# Exploring a nanobody interface with a BolA family protein

The target, a BolA family protein: MNLAAAIHQRLAALAPESIELLDESGQHVGHAGAASGGSHFSLVIVSAQFAGLGTLARHRKVYELLGPLMQHDIHALAIRALTPDEL

The starting binder, a nanobody (VHH): QVQLVESGGGMVQPGGSLRLSCAASGFRFRIQSMHWVRRAPGKGPEWVSTIWFYENRKSYADSVEGRFTISRDNAKNTLYLQMNSLKPEDTALYYCAKSNYTPNGPIIEYWGQGTQVTVSS

In silico complex, binder last:
């Protein structure tokens, strides 16, 4: 299972209504094509479970779910965490 | 209930243009990535184009890049495909589709009858 698929599986607990996960690793160095899931991601995640949470709390919830992936595999993660009504 | 209704197909000569529309209802259109998929006679589905919901990023199959333009109007819950410089190999039934999130990642689902595009001399 590649890194992107592992990220999706861990975020499933938020029951997201929608999610966009973009691998941006190639934007800093020449892209090798079959890079092993990269290390820089941009995440947009829309979940009703973010209701009542401020931005820092939402980001912490995402980091907690990603767990060891944040420690060992993801070197940079840009997060936009939203409820459906905020779009 | 999710509905996707395609329209705008027809018969055109090679080099012609068509604009396809897809009316969407039954879900929050503005937060869904949307797609065009086509089925040529006797062939399986072929992905044509995607427009993502955040910042309207777009991507195209190599076979249509430079000729087709995907767009959306969130106020009207409508997806579009502008098709220019049409070729006989573009002849197909065109479907709009939405992303659906699963625990294993997004999948592409289509729900409508499609709209026929026929390009012939």
């Amino acid at each position: 299972m590649n890194l992107a698929a592992a990220i999706h599986q861990r975020l499933a607990a938020l029951a997201p209504e929608s999610i966009e996960l973009l691998d941006e690793s190639g934007q800093h160095v020449g892209h090798a094509g079959a890079a092993s899931g990269g290390s820089h991601f941009s995440l947009v995640i829309v979940s009703a479970q973010f209701a009542g949470l401020g931005t820092l709390a939402r980001h912490r919830k995402v980091y907690e779910l990603l767990g060891p992936l944040m420690q060992h595999d993801i070197h940079a993660l840009a997060i936009r965490a939203l409820t459906p009504d905020e779009l | 209930q999710v509905q996707l209704v395609e329209s705008g197909g027809g018969m055109v000569q090679p080099g012609g243009s068509l604009r396809l529309s897809c009316a969407a209802s039954g879900f929050r259109f503005r937060i869904q990535s949307m797609h065009w998929v086509r089925r040529a006679p006797g062939k399986g589905p072929e992905w044509v184009s995607t427009i993502w919901f955040y910042e309207n990023r777009k991507s195209y199959a190599d076979s249509v890049e430079g000729r087709f333009t995907i767009s959306r109007d969130n106020a009207k819950n409508t997806l579009y495909l502008q098709m220019n410089s049409l070729k006989p190999e573009d002849t197909a039934l065109y479907y709009c589709a939405k992303s659906n999130y699963t625990p294993n990642g997004p999948i592409i689902e289509y729900w409508g009858q499609g709209t026929q595009v026929t390009v012939s001399s």

The site spans the target's strand residues E17 to E20, L22, V44, V46, R80 and L82, with H8, Q9, A12 and P84 in helices and P16 and L87 in loops. All of the binder's CDR loops reach it. Numbering is sequential along each chain and follows no antibody scheme.

Every structure and outcome here is computed rather than measured. Mutations are always in the binder, and each variant is built from and compared with the incumbent, the best design so far.

## 1. Y54W/P103A/I107T

In CDR2, Y54 rests against target V44 and R80 and hydrogen-bonds to R80 and E20. In CDR3, P103 grazes target H8, Q9 and A12, while I107 has no lasting contact. Would Y54W/P103A/I107T change binding?

Prediction: Yes, it is expected to be stronger, and this variant becomes the incumbent. W54 gives up the R80 hydrogen bond but additionally reaches target L82 and L87. Wider hydrophobic coverage plausibly helps, though no mutation is tested alone.

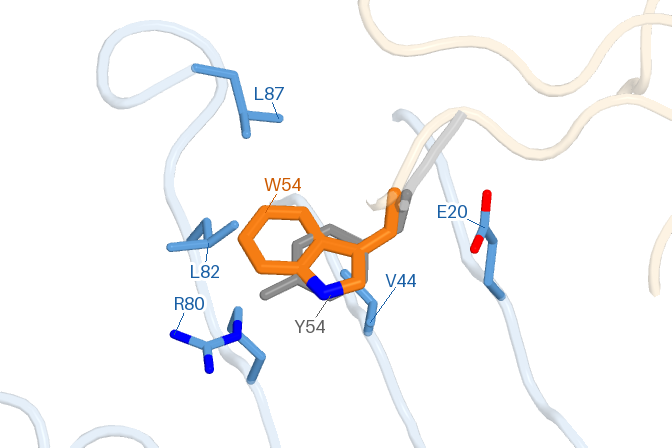
Y54W beside target V44, R80, L82 and L87, with the old side chain gray, the new one orange and target residues blue. Only one of the repeated predictions is pictured each time, with dashes for its possible hydrogen bonds; the description keeps to bonds found in a majority of the models.

## 2. W54L/N104S/P106S

W54 covers that patch, while CDR3's N104 brushes target Q9 and P106 leans on target H8. Would W54L/N104S/P106S make the binder better?

Prediction: Probably not; it looks worse. S106 retains H8, S104 drifts out of contact, and binder E55 gains a salt bridge to target R80. L54 misses target L82 and L87, suggesting that leucine is too small here.

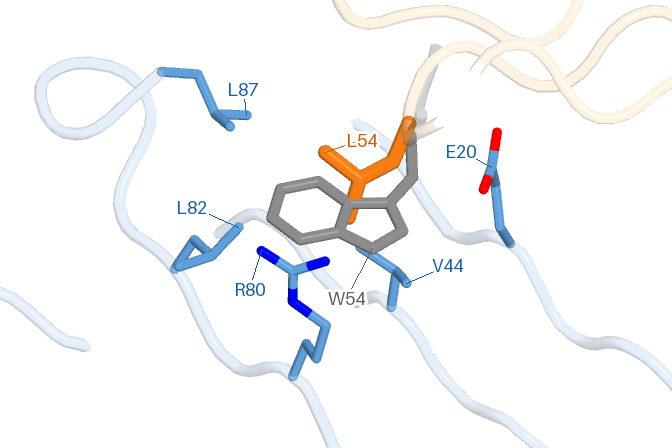
W54L beside target V44, R80, L82 and L87.

## 3. W52S

CDR2's W52 lies against target E20. Is W52S a gain, a loss or a wash?

Prediction: A gain, and it is carried forward. S52 only grazes E20, and binder A103 gains a backbone hydrogen bond with target Q9. Removing the bulky ring may let the loops settle better around the charged glutamate.

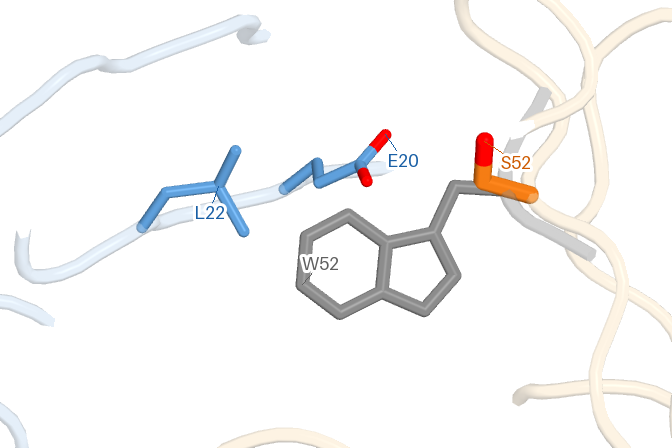
W52S near target E20 and L22.

## 4. S99E

CDR3's S99 makes no steady contact with the target. Would S99E alter binding?

Prediction: Yes, modelled binding is weaker. E99 skims target I19. Binder S52 gains a hydrogen bond to target E20, but binder R30 loses its packing against target L87. An unpaired charge beside hydrophobic I19 may be the cost.

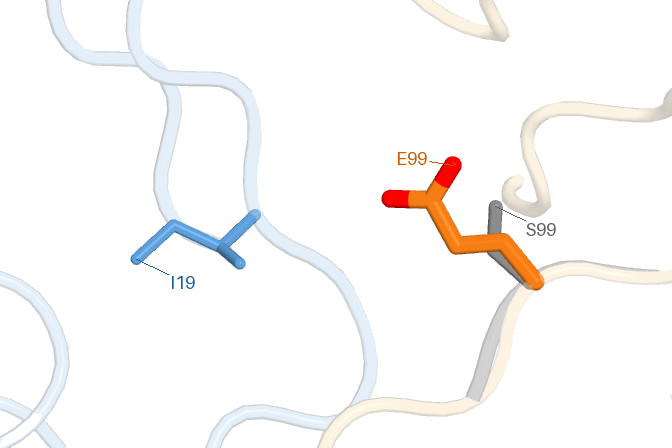
S99E near target I19.

## 5. A103Y

A103 shares a backbone hydrogen bond with target Q9. Would A103Y improve the binder?

Prediction: Probably not; it looks far worse. The binder shifts, placing Y103 against target A4 and L21. CDR3 finds new hydrogen bonds to the backbones of target A4 and I19, but its P106 leaves target H8. Tyrosine probably cannot fit where alanine sits.

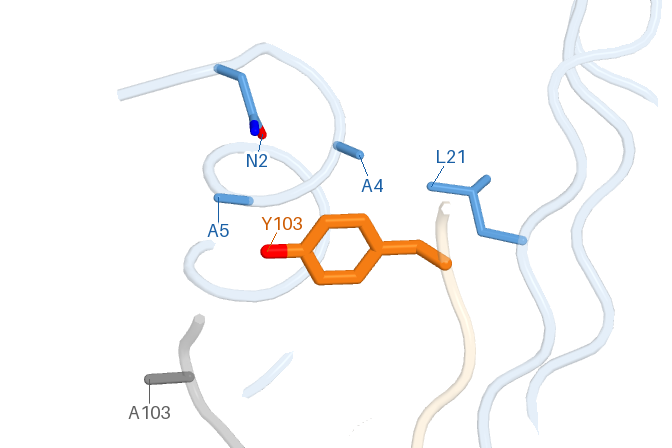
A103Y near target A4 and L21, with the old binder laid onto the new pose.

## 6. F53L/N104D/G105P

CDR2's F53 nestles among target S18, E20, V44, V46 and L87. Binder N104 and G105 both skim target H8, and N104 also brushes Q9. Is F53L/N104D/G105P a gain, a loss or a wash?

Prediction: A large loss. The pose moves, L53's packing shrinks to V44 and L87, and binder W54 loses target L82 and L87. D104 and P105 make no lasting contact. New polar links, including binder R28 to target D85, do not compensate. Losing the ring is a likely cause, though the CDR3 mutations may contribute.

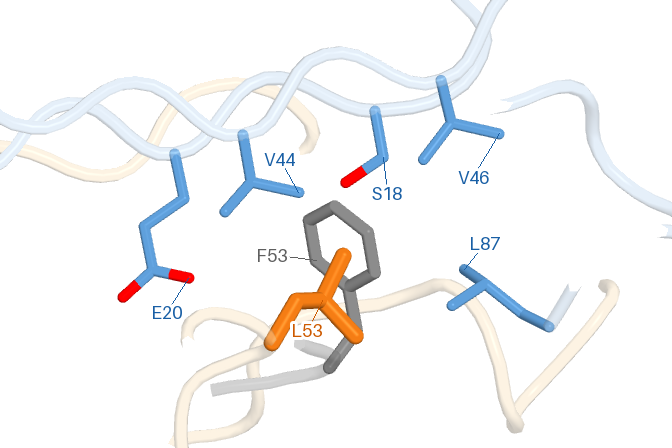
F53L near target S18, V44, V46 and L87, with the old binder laid onto the new pose.

## 7. F53Y

F53 occupies that same partly hydrophobic hollow. Would adding a hydroxyl through F53Y affect binding?

Prediction: Yes, computed binding is far weaker. Y53 hydrogen-bonds to target S18 but loses L87, and binder R57 loses a salt bridge with target E20. The hollow seems to accommodate an extra polar group poorly, even when that group finds a partner.

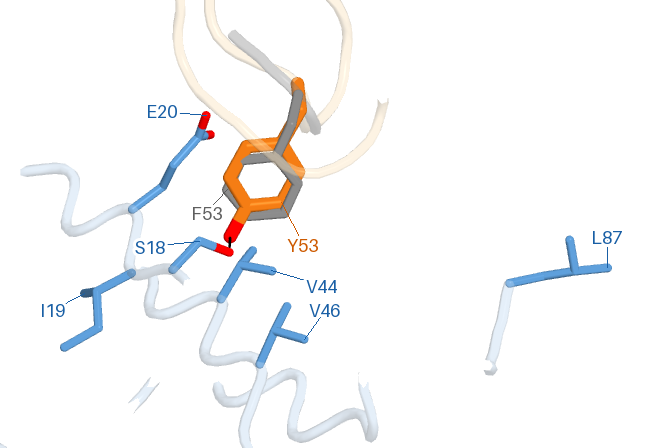
F53Y among target S18, E20, V44, V46 and L87.

## 8. I31E/F53I/W54L/A103Q

CDR1's I31 touches target E17, P84 and L87, and its backbone bonds to S18. Binder F53 and W54 cover the patch around target V44, and A103 bonds to target Q9. Would I31E/F53I/W54L/A103Q make a better binder?

Prediction: Probably not; it looks far worse. No reliable bound arrangement emerges, so contacts cannot explain the result. Removing both rings while placing a negative charge near target E17 is plausibly harmful.

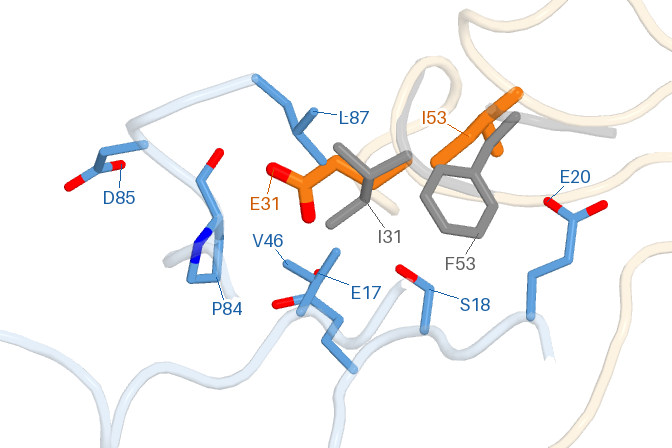
F53I and I31E near target E17, V46 and L87, with the variant laid onto the earlier design's pose.

## 9. Y101F

CDR3's Y101 lies against target H8, P16 and I19 and hydrogen-bonds to the H8 backbone. A quick check on Y101F: gain, loss or wash?

Prediction: A loss. F101 keeps the packing and adds target A12, but the hydrogen bond disappears. That polar link appears to be worth more than the extra nonpolar contact.

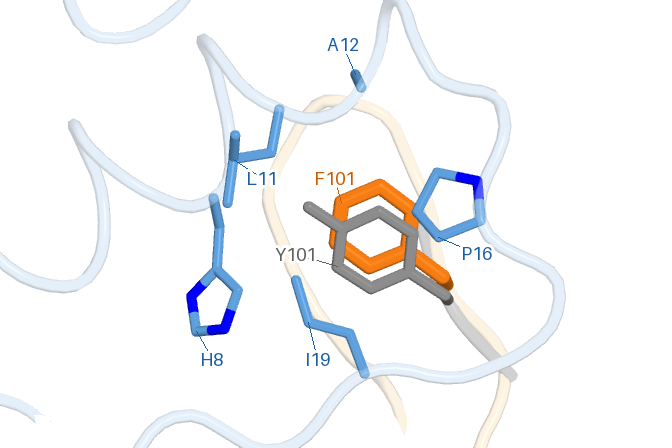
Y101F beside target H8, A12, P16 and I19.

## 10. R57Y

CDR2's R57 forms a salt bridge with target E20 and rests on L22. Would R57Y bind any differently?

Prediction: Yes, it is expected to bind more weakly. Y57 holds neither contact. Although hydrogen bonds appear elsewhere, binder R30 loses its packing with target L87, and binder A103 its bond to target Q9. Arginine's flexible reach and charge probably suit this spot better.

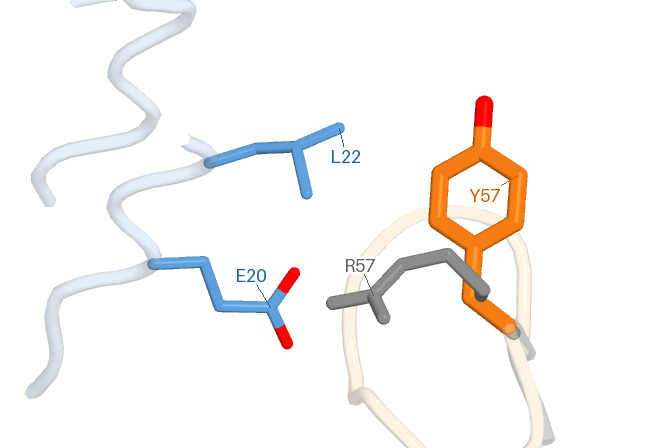
R57Y near target E20 and L22.

## 11. I31H/W54L/R57I/A103Q

Binder I31 and W54 both touch target L87, R57 engages target E20 and L22, and A103 bonds to target Q9. Would I31H/W54L/R57I/A103Q be an improvement?

Prediction: Probably not; it looks much worse. The binder cannot be placed with confidence. Disturbing every CDR at once may remove too much support, but no single mutation can be blamed.

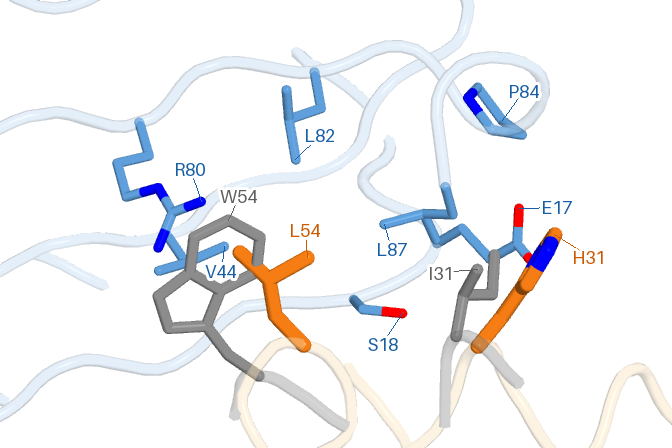
I31H and W54L near target E17, V44, R80 and L87.

## 12. I31N/S52H/N104Q

I31 sits against target E17, P84 and L87. S52 lightly touches target E20, as N104 does target H8 and Q9. Is I31N/S52H/N104Q a gain, a loss or a wash?

Prediction: A wash, so the incumbent stays. N31 keeps L87 and hydrogen-bonds to E17 and the P84 backbone, while H52 presses against E20. Q104 has no steady partner, and binder A103 loses its bond to Q9. These effects may cancel.

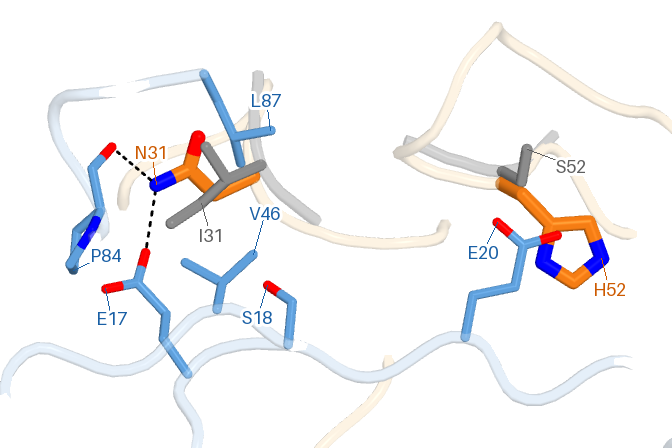
I31N and S52H near target E17, E20, P84 and L87.

## 13. R30K/S52R/R57L/Y101R

CDR1's R30 lies against target L87 and bonds to its backbone. Binder S52 and R57 face target E20, and Y101 bonds to target H8. Would R30K/S52R/R57L/Y101R change binding?

Prediction: Yes, modelled binding is far weaker. K30 keeps only the hydrogen bond, and L57 disengages as R52 meets target E20 and L22. R101 leaves H8 and bonds to the backbones of target P16 and E17. The new contacts apparently cannot replace the old.

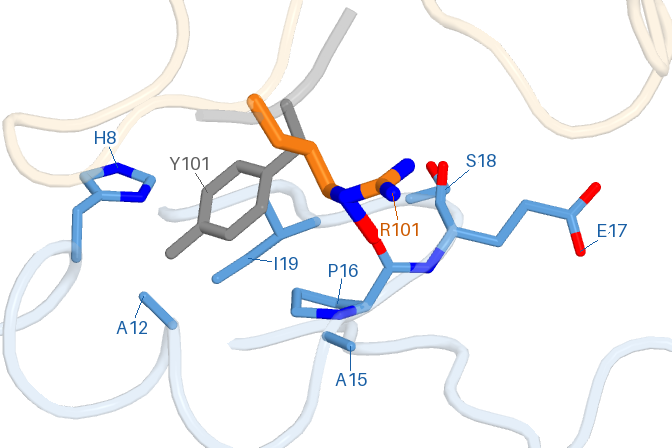
Y101R near target H8, P16, E17 and I19.

## 14. S52R/W54Y/T102R

S52 grazes target E20, W54 spans target V44, R80, L82 and L87, and CDR3's T102 has no lasting contact. Would S52R/W54Y/T102R help?

Prediction: Probably not; it looks worse. R52 lies against target E20 and L22, binder R57 loses its salt bridge, Y54 misses L82 and L87, and R102 finds no partner. Renewed bulk at 52 and reduced coverage at 54 could both contribute.

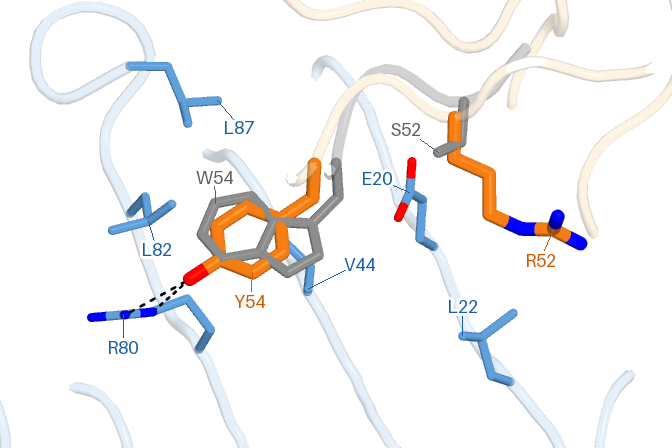
W54Y and S52R near target E20, L22, R80 and L82.

## 15. F53Y/R57F/G105Q/P106Y

F53 sits by target V44 and V46, R57 pairs with target E20, and G105 and P106 lie by target H8. Is F53Y/R57F/G105Q/P106Y a gain, a loss or a wash?

Prediction: A large loss, with no dependable pose to inspect. F53Y is damaging alone and may account for much of this, though the other mutations could add to it.

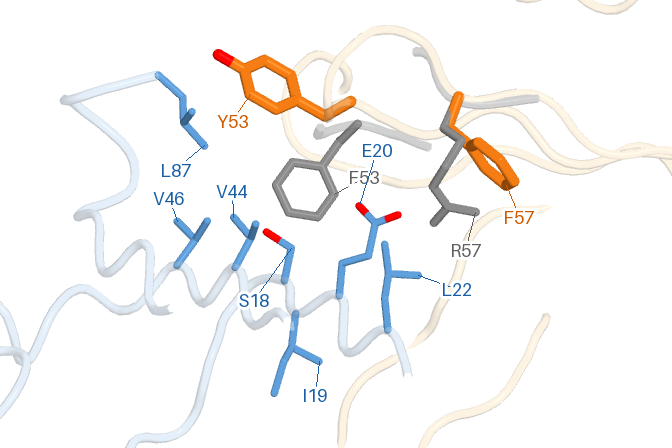
F53Y and R57F near target E20, L22, V44 and V46, with the variant laid onto the earlier design's pose.

## 16. Q32L/S52G/E55R/Y101Q

CDR1's Q32 bonds to the backbone of target E17, and Y101 to that of target H8. In CDR2, S52 grazes target E20 and E55 has no steady contact. Would Q32L/S52G/E55R/Y101Q alter binding?

Prediction: Yes, it is expected to be stronger, making this the incumbent. Q101 hydrogen-bonds to target H8 and the I19 backbone while still touching P16 and I19. Binder N104 gains a hydrogen bond to target Q9, as does the W54 backbone to target E20.

These bonds may outweigh the apparent costs: L32 merely brushes target E17 and S18, R55 sits near the like-charged target R80, and binder R57 loses its salt bridge. G52 still only grazes E20. No mutation can take the credit alone.

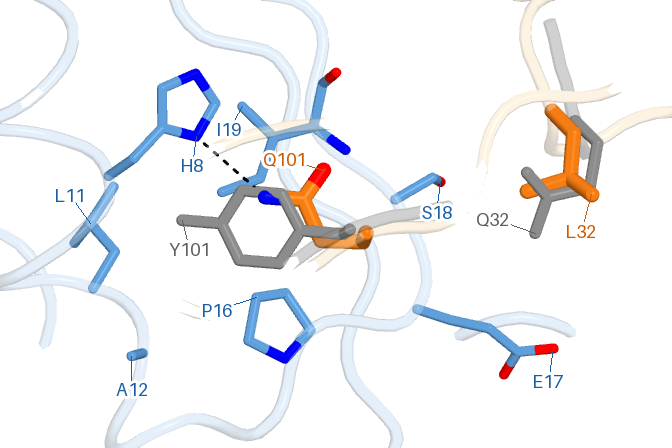
Y101Q and Q32L near target H8, P16, E17 and I19.

## What this target wants

The best design overall is variant 16: QVQLVESGGGMVQPGGSLRLSCAASGFRFRILSMHWVRRAPGKGPEWVSTIGFWRNRKSYADSVEGRFTISRDNAKNTLYLQMNSLKPEDTALYYCAKSNQTANGPTIEYWGQGTQVTVSS

It carries Q32L/W52G/Y54W/E55R/Y101Q/P103A/I107T and is predicted to be far better than the start, with moderate confidence in its modelled interface.

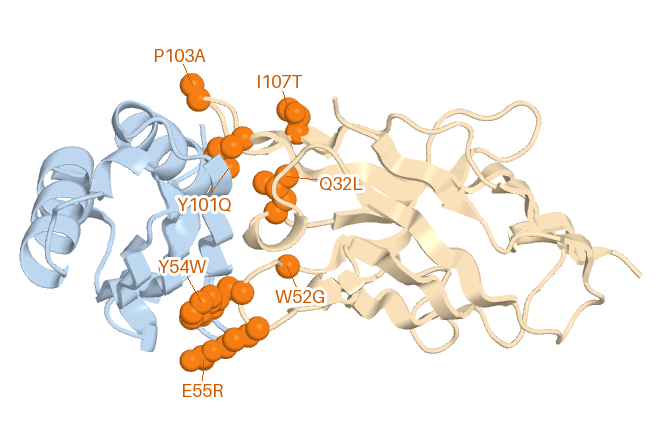
The final complex, with the target pale blue, the binder pale orange and side chains that differ from the start as orange spheres.

The predictions favor an aromatic pair in CDR2: phenylalanine at 53 against target V44, V46 and L87, and tryptophan at 54 extending to target L82 and L87. Beside them, they favor a small residue at 52 and arginine at 57, whose contact with target L22 persists even without its salt bridge.

In CDR3, they favor a side chain at 101 that hydrogen-bonds to target H8 while lying against P16 and I19, and a small residue at 103 beside target Q9. In CDR1, R28 pairs with target E17, while R30 and I31 hold target L87, although none is tested alone.

The predictions argue against tyrosine at 53, 57 or 103, glutamate at 99 and phenylalanine at 101. Smaller aliphatic residues at 53 or 54 also fare poorly, though that evidence comes only from combined mutations.